Researcher: The target is a response regulator from Halalkalibacter oceani: MERILICDDSRFIRSVLKDIFVKLGHTVIDEVSNGAEAIQAYEYYQPSLVTLDLEMPGIDGIRALQLLVTSFPKAKVIIISGNRNKELLFESLRSGAKYYISKPVTEDKIIDAFRKLNISTS

The starting minibinder is: MKKNLSKEERKVLRRGIRLKKRMEREGPGVFKGFSEKDGFHIFASLSFAIENQDISQLRFILSLPQ

In silico complex, binder last:
Amino acid sequence: MERILICDDSRFIRSVLKDIFVKLGHTVIDEVSNGAEAIQAYEYYQPSLVTLDLEMPGIDGIRALQLLVTSFPKAKVIIISGNRNKELLFESLRSGAKYYISKPVTEDKIIDAFRKLNISTS
Amino acid sequence: MKKNLSKEERKVLRRGIRLKKRMEREGPGVFKGFSEKDGFHIFASLSFAIENQDISQLRFILSLPQ
Repeated sequence: MERILICDDSRFIRSVLKDIFVKLGHTVIDEVSNGAEAIQAYEYYQPSLVTLDLEMPGIDGIRALQLLVTSFPKAKVIIISGNRNKELLFESLRSGAKYYISKPVTEDKIIDAFRKLNISTS
Repeated sequence: MKKNLSKEERKVLRRGIRLKKRMEREGPGVFKGFSEKDGFHIFASLSFAIENQDISQLRFILSLPQ
């Protein structure tokens, strides 16, 4: 169904996301731990969906989001973050993110996001 | 909404609570192959799953290598 690229520097968060996405009938085509790798993986795999952590070290999440959307205007990006700062959330959506999910990541939060994006949750 | 847990699900919940107490005593580094940052993420997810009786999430966390 969806071909998902996961970008998060936390092995645990990536494993939670993968477990949920596979359970919902989607494929995780790659997992990367920083923004530069996300750009390279997007170019190579052409994923249908990217999940992007805003709190990665190195290139911050907003800059990685901006690079993805600028480089690949059709990119669908869901932001994952533990930061509840409304200004950061607004900036990410203005930069082209399709949806935002707060940590801790749960199946219910993913299902809610996918329904709003018309992505299968069966 | 209130969840009606089966006997098996209540056992999972109790195991999750025991794991949380162990992590409170021993620190976030109880899981093999996970960083200290991951340990804090695991603790947060475990706490949330216990609070919301998220049995699926509890099973996932309990399956992690220790």

Modeller: All structures and binding effects here are computed rather than measured, and may be mistaken.

Researcher: In the first trial, do the binder swaps G33→Q, S45→T and L64→G give the target a stronger partner?

Modeller: No, a weaker one is predicted. G33's backbone hydrogen-bonds to target R11, while helical S45 and loop residue L64 lie against target F12. The variant has no reliable placement, and no single swap can be blamed.

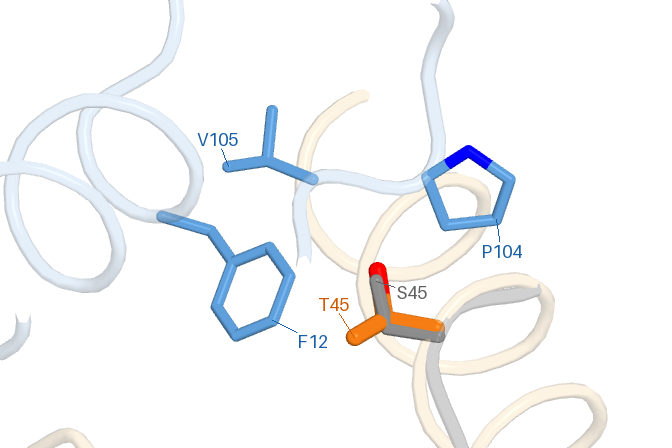
S45→T overlaid on the earlier pose near target F12, P104 and V105, with old side chains gray, new ones orange and target residues blue. These views use one predicted model apiece and draw its polar contacts as dashes; some don't hold up in repeat predictions, and the text doesn't count them.

Researcher: How does G33→D affect recognition of the target?

Modeller: Predicted recognition is essentially the same. This loop position bonds to target R11 through its backbone, which aspartate also does. The starting sequence remains the working design.

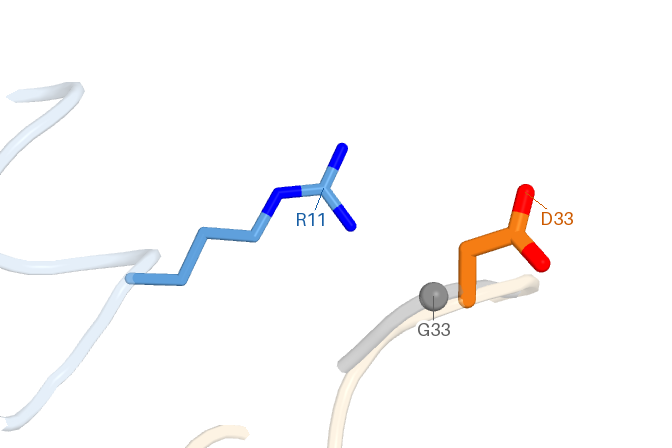
G33→D beside target R11.

Researcher: Gain, loss or no change from K37→H, D54→T and S56→Y?

Modeller: A predicted loss. K37 forms a salt bridge with target D9, S56 hydrogen-bonds to target K23, and D54 grazes target T106. The variant's position is uncertain, so the cost can't be divided among them.

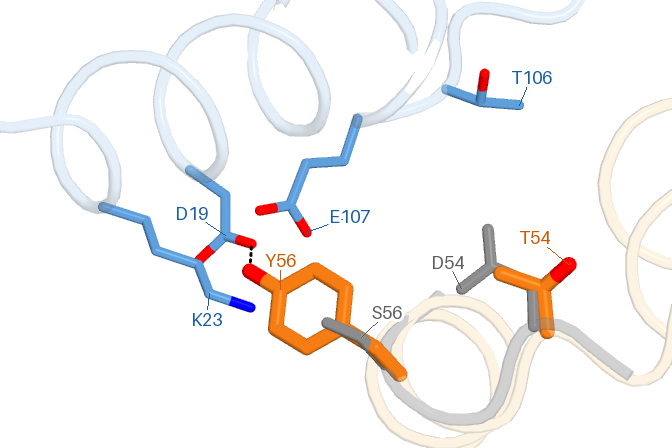
S56→Y and D54→T near target D19, K23, T106 and E107.

Researcher: Does G33→D with A44→E strengthen the binder's hold?

Modeller: Yes, modelled binding strengthens, making this the working design. D33 keeps the backbone bond to target R11. In helix 2, A44 hardly reaches target P104, whereas the longer glutamate rests against it. Since G33→D alone is neutral, A44→E probably makes the difference, alone or with D33.

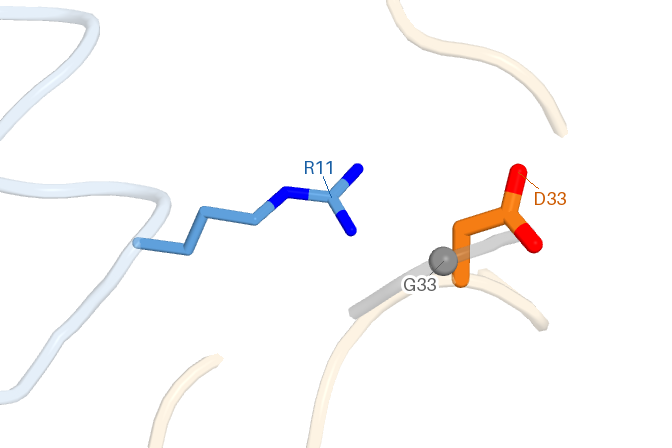
G33→D next to target R11.

Researcher: Do D33→Y and F34→A improve complementarity?

Modeller: No, predicted binding worsens sharply, with no dependable pose. D33 bonds to target R11, and F34 lies against target R11 and F12. Alanine removes that aromatic surface, though the bulky tyrosine could also disturb the loop.

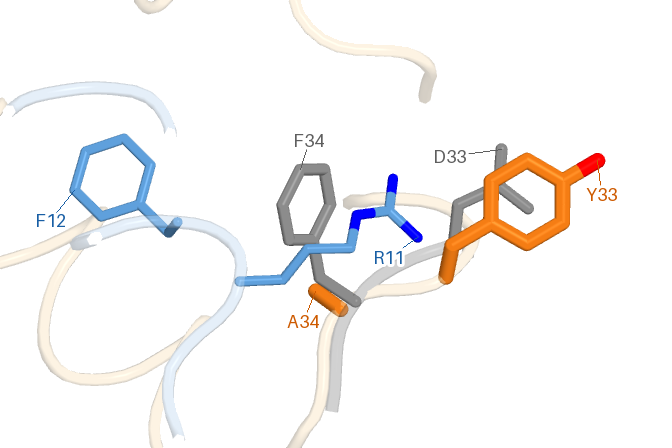
D33→Y and F34→A overlaid on the earlier pose, with target R11 and F12.

Researcher: What does K32→P do to affinity?

Modeller: It raises predicted affinity and joins the working design. Neither residue touches the target consistently, so contacts don't explain it. Proline may stiffen the loop leading into the binder's D33 and F34.

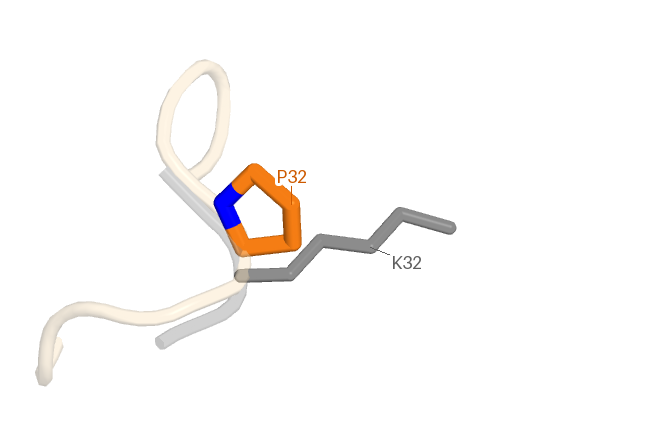
K32→P, with no target residue close enough to draw.

Researcher: Would K37→M with S56→Q make a stronger partner?

Modeller: No, a much weaker one in the prediction. S56 only skims target K23 and E107 in the working design, while glutamine contacts the first and hydrogen-bonds to the second. But uncharged methionine gives up the salt bridge to target D9, a plausible but unisolated cause.

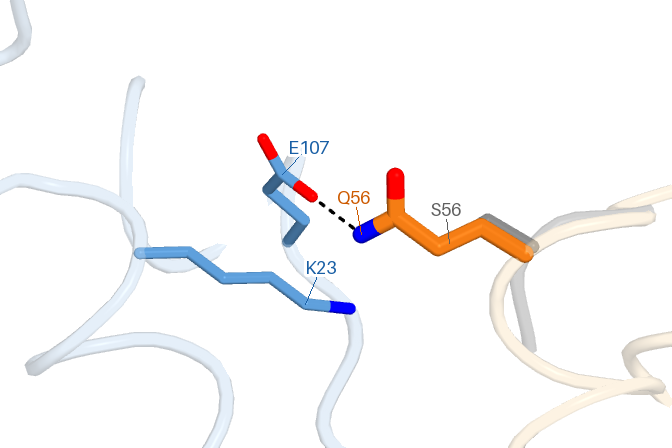
S56→Q with target K23 and E107.

Researcher: Could you help me understand the effect of F60→H on recognition?

Modeller: Predicted recognition improves, and the working design takes H60. From helix 3, both rings lie against target S15, V16 and D19, but histidine adds a hydrogen bond to S15. A polar ring seems to suit this partly polar patch.

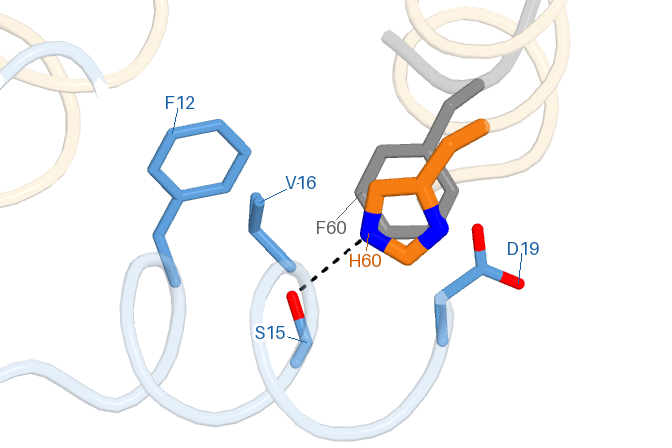
F60→H among target F12, S15, V16 and D19.

Researcher: Is H41→Q a gain, a loss or no change?

Modeller: A computed loss. In helix 2, histidine touches target F12 and I13, while glutamine here reaches only F12. Losing the hydrophobic contact with I13 may be the cost.

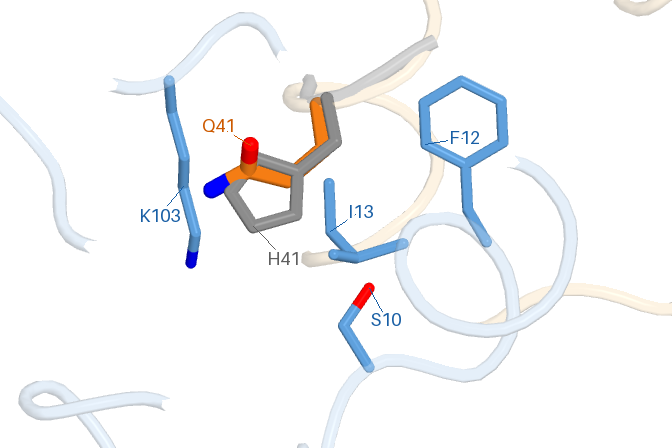
H41→Q near target S10, F12, I13 and K103.

Researcher: Does I42→F tighten the hold on the target?

Modeller: No, predicted binding gets far weaker. I42 sits against target F12, and with phenylalanine no trustworthy arrangement emerges. The larger ring may crowd an already snug site.

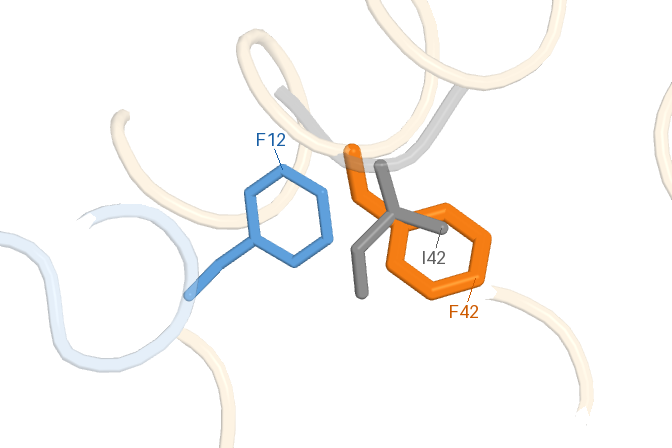
I42→F beside target F12.

Researcher: Do R15→K and D38→E improve the fit?

Modeller: No, modelled binding is much worse. Binder position 15, in helix 1, makes no lasting target contact either way. D38, in helix 2, hydrogen-bonds to target S10 and the backbone of R11 and F12. Glutamate keeps the R11 bond and adds a salt bridge there, but loses the other two bonds and contact with F12. The binder's H41 picks up a bond to target S10.

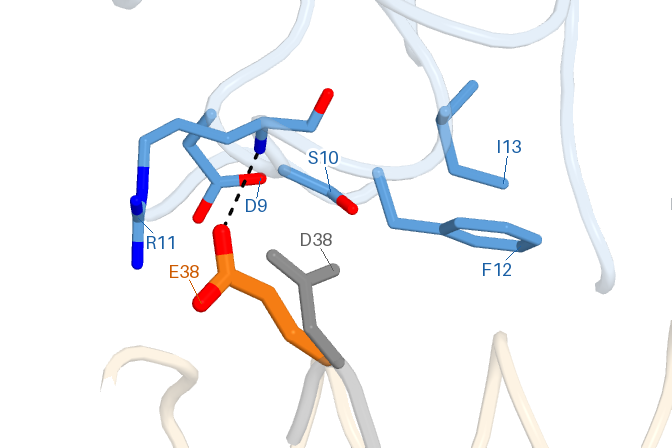
D38→E with target D9, S10, R11, F12 and I13.

Researcher: What does D38→E alone do to affinity?

Modeller: It lowers predicted affinity greatly, so R15→K isn't needed for such a drop. The same bonds disappear, and the salt bridge to target R11 apparently can't compensate. With H41 nearby, the shorter aspartate seems better matched to the start of this target helix.

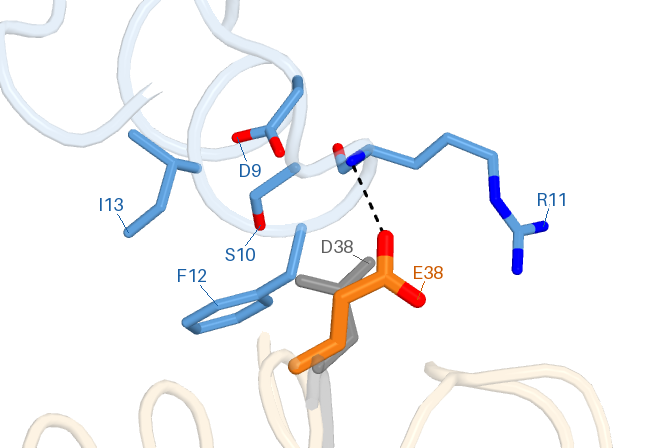
D38→E alone, near target residues D9 through I13.

Researcher: Could you check whether P28→H, D38→E and H41→Q together make a stronger partner?

Modeller: Yes, a stronger one is predicted, and all three enter the working design. Loop position 28 has no stable target contact before or after. E38 still touches target S10 and bonds to R11's backbone, but drops its S10 bond and its F12 interactions. Q41 now bonds to target S10 while touching both F12 and I13, and K37 gains a bond to the backbone of target E55. D38→E and H41→Q each lose alone, so they may compensate for one another, though P28→H could contribute.

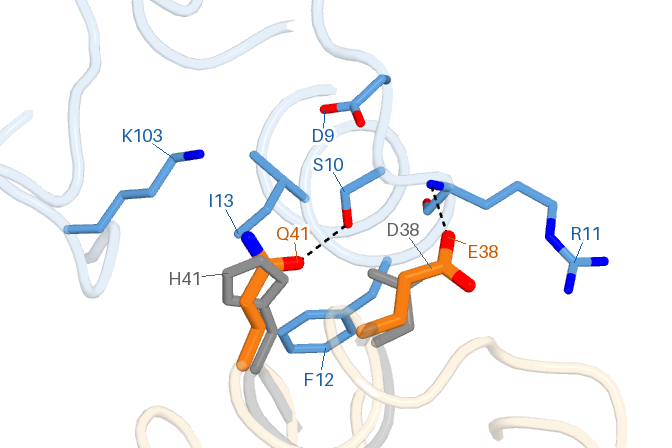
D38→E and H41→Q with target D9 through I13 and K103.

Researcher: How does recognition respond to F48→D?

Modeller: It looks essentially unchanged in the prediction, and F48 stays. This helix 2 ring contacts target P104 and T106. Aspartate retains only P104, which the binder's E44 also touches in this variant. The ring seems dispensable.

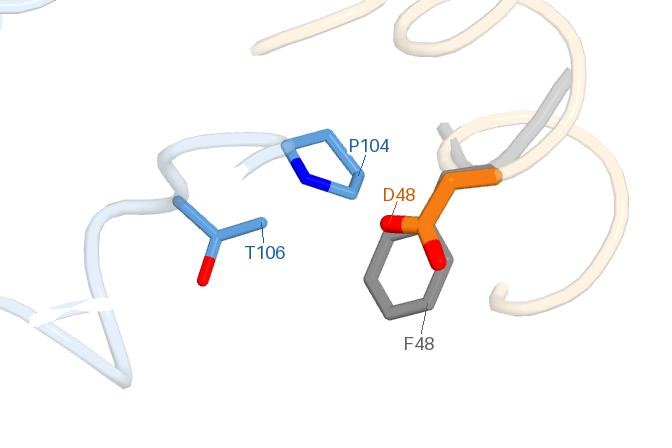
F48→D near target P104 and T106.

Researcher: Gain, loss or no change from E38→H?

Modeller: A large predicted loss. Glutamate touches target S10 and bonds to R11's backbone, while histidine leaves the binder without a credible placement. A bulky ring lacking negative charge probably suits those backbone groups poorly.

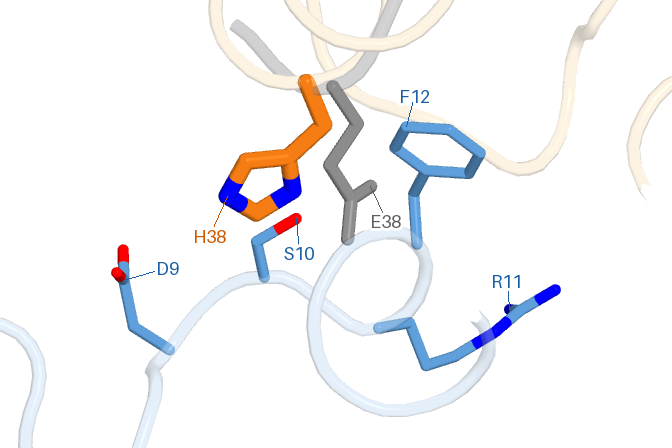
E38→H near target D9, S10, R11 and F12.

Researcher: Do R18→A and F48→D strengthen binding?

Modeller: No, predicted binding stays roughly level, so neither is kept. Position 18, in helix 1, has no persistent target contact either way, and D48 again keeps target P104 but not T106. K37's bond to target E55 disappears at no evident cost.

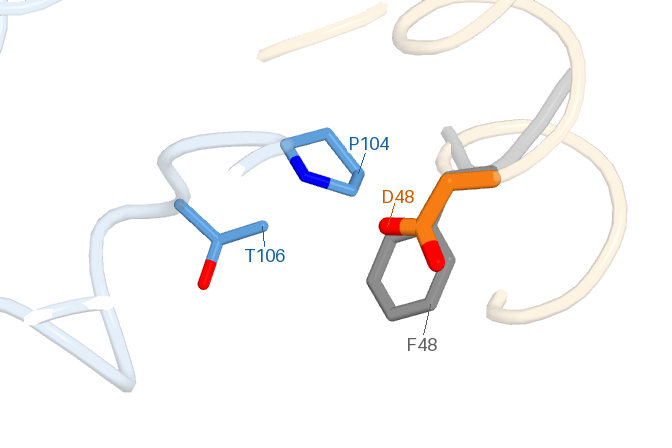
F48→D with target P104 and T106.

Researcher: Does L64→G improve complementarity?

Modeller: No, computed binding worsens greatly, and the pose becomes unreliable. Leucine lies against target F12, so glycine probably removes hydrophobic cover and loosens the loop. This could also account for the first trial's loss.

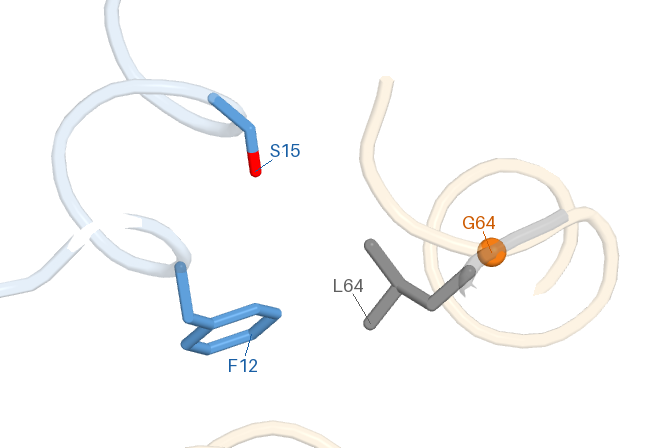
L64→G near target F12 and S15.

Researcher: What do D33→Q, Q41→T and F48→V do to affinity?

Modeller: They lower predicted affinity steeply, leaving no convincing pose. D33 bonds to target R11, Q41 engages target S10, F12 and I13, and F48 touches target P104 and T106. Threonine may be too short to replace Q41, but no swap is isolated.

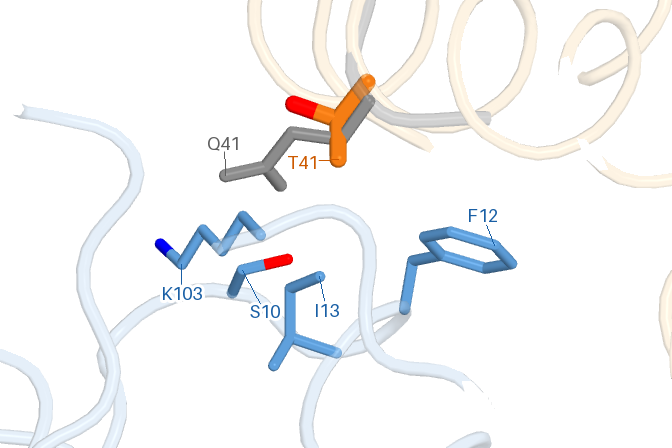
Q41→T near target S10, F12, I13 and K103.

Researcher: Do G39→Q and F48→D give the target a stronger partner?

Modeller: No, an equivalent one is predicted, and the working design stands. Position 39, in helix 2, makes no sustained target contact with either residue, and D48 once more touches only target P104.

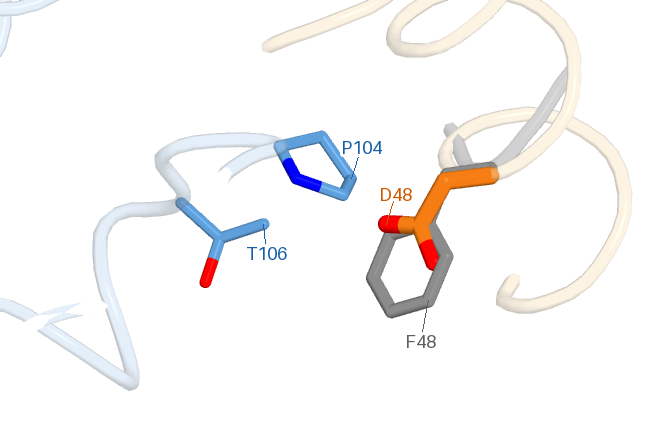
F48→D beside target P104 and T106.

Researcher: Which design comes out best overall?

Modeller: The one carrying P28→H, K32→P, G33→D, D38→E, H41→Q, A44→E and F60→H. It is predicted to bind far better than the start, with a confidently modelled interface.

Its sequence is: MKKNLSKEERKVLRRGIRLKKRMEREGHGVFPDFSEKEGFQIFESLSFAIENQDISQLRHILSLPQ

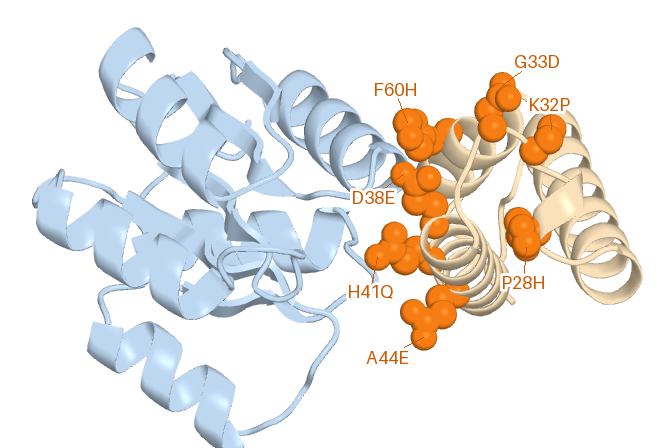
The whole final complex, with the target pale blue, the binder pale orange and side chains that differ from the start as orange spheres.

Researcher: What does this target want from a binder?

Modeller: The predictions favor enclosing target F12 with the binder's hydrophobic F34, I42, I61 and L64, alongside Q41 and small S45. They disfavor phenylalanine at 42 and glycine at 64.

Around target S10 and R11, they favor an acid at 38 matched to its neighbor at 41: aspartate with histidine, or better, glutamate with glutamine in the design carrying H28. Changing only one of that pair, or putting histidine at 38, is best avoided.

They also favor a polar ring at 60 for target S15, proline at 32 and probably glutamate at 44, although E44's contact with target P104 comes and goes. Lysine at 37 appears worth keeping for target D9, though it is never changed alone. D33's backbone, S56 and Q57 supply hydrogen bonds to target R11, K23 and V105 respectively, while position 48 tolerates either phenylalanine or aspartate.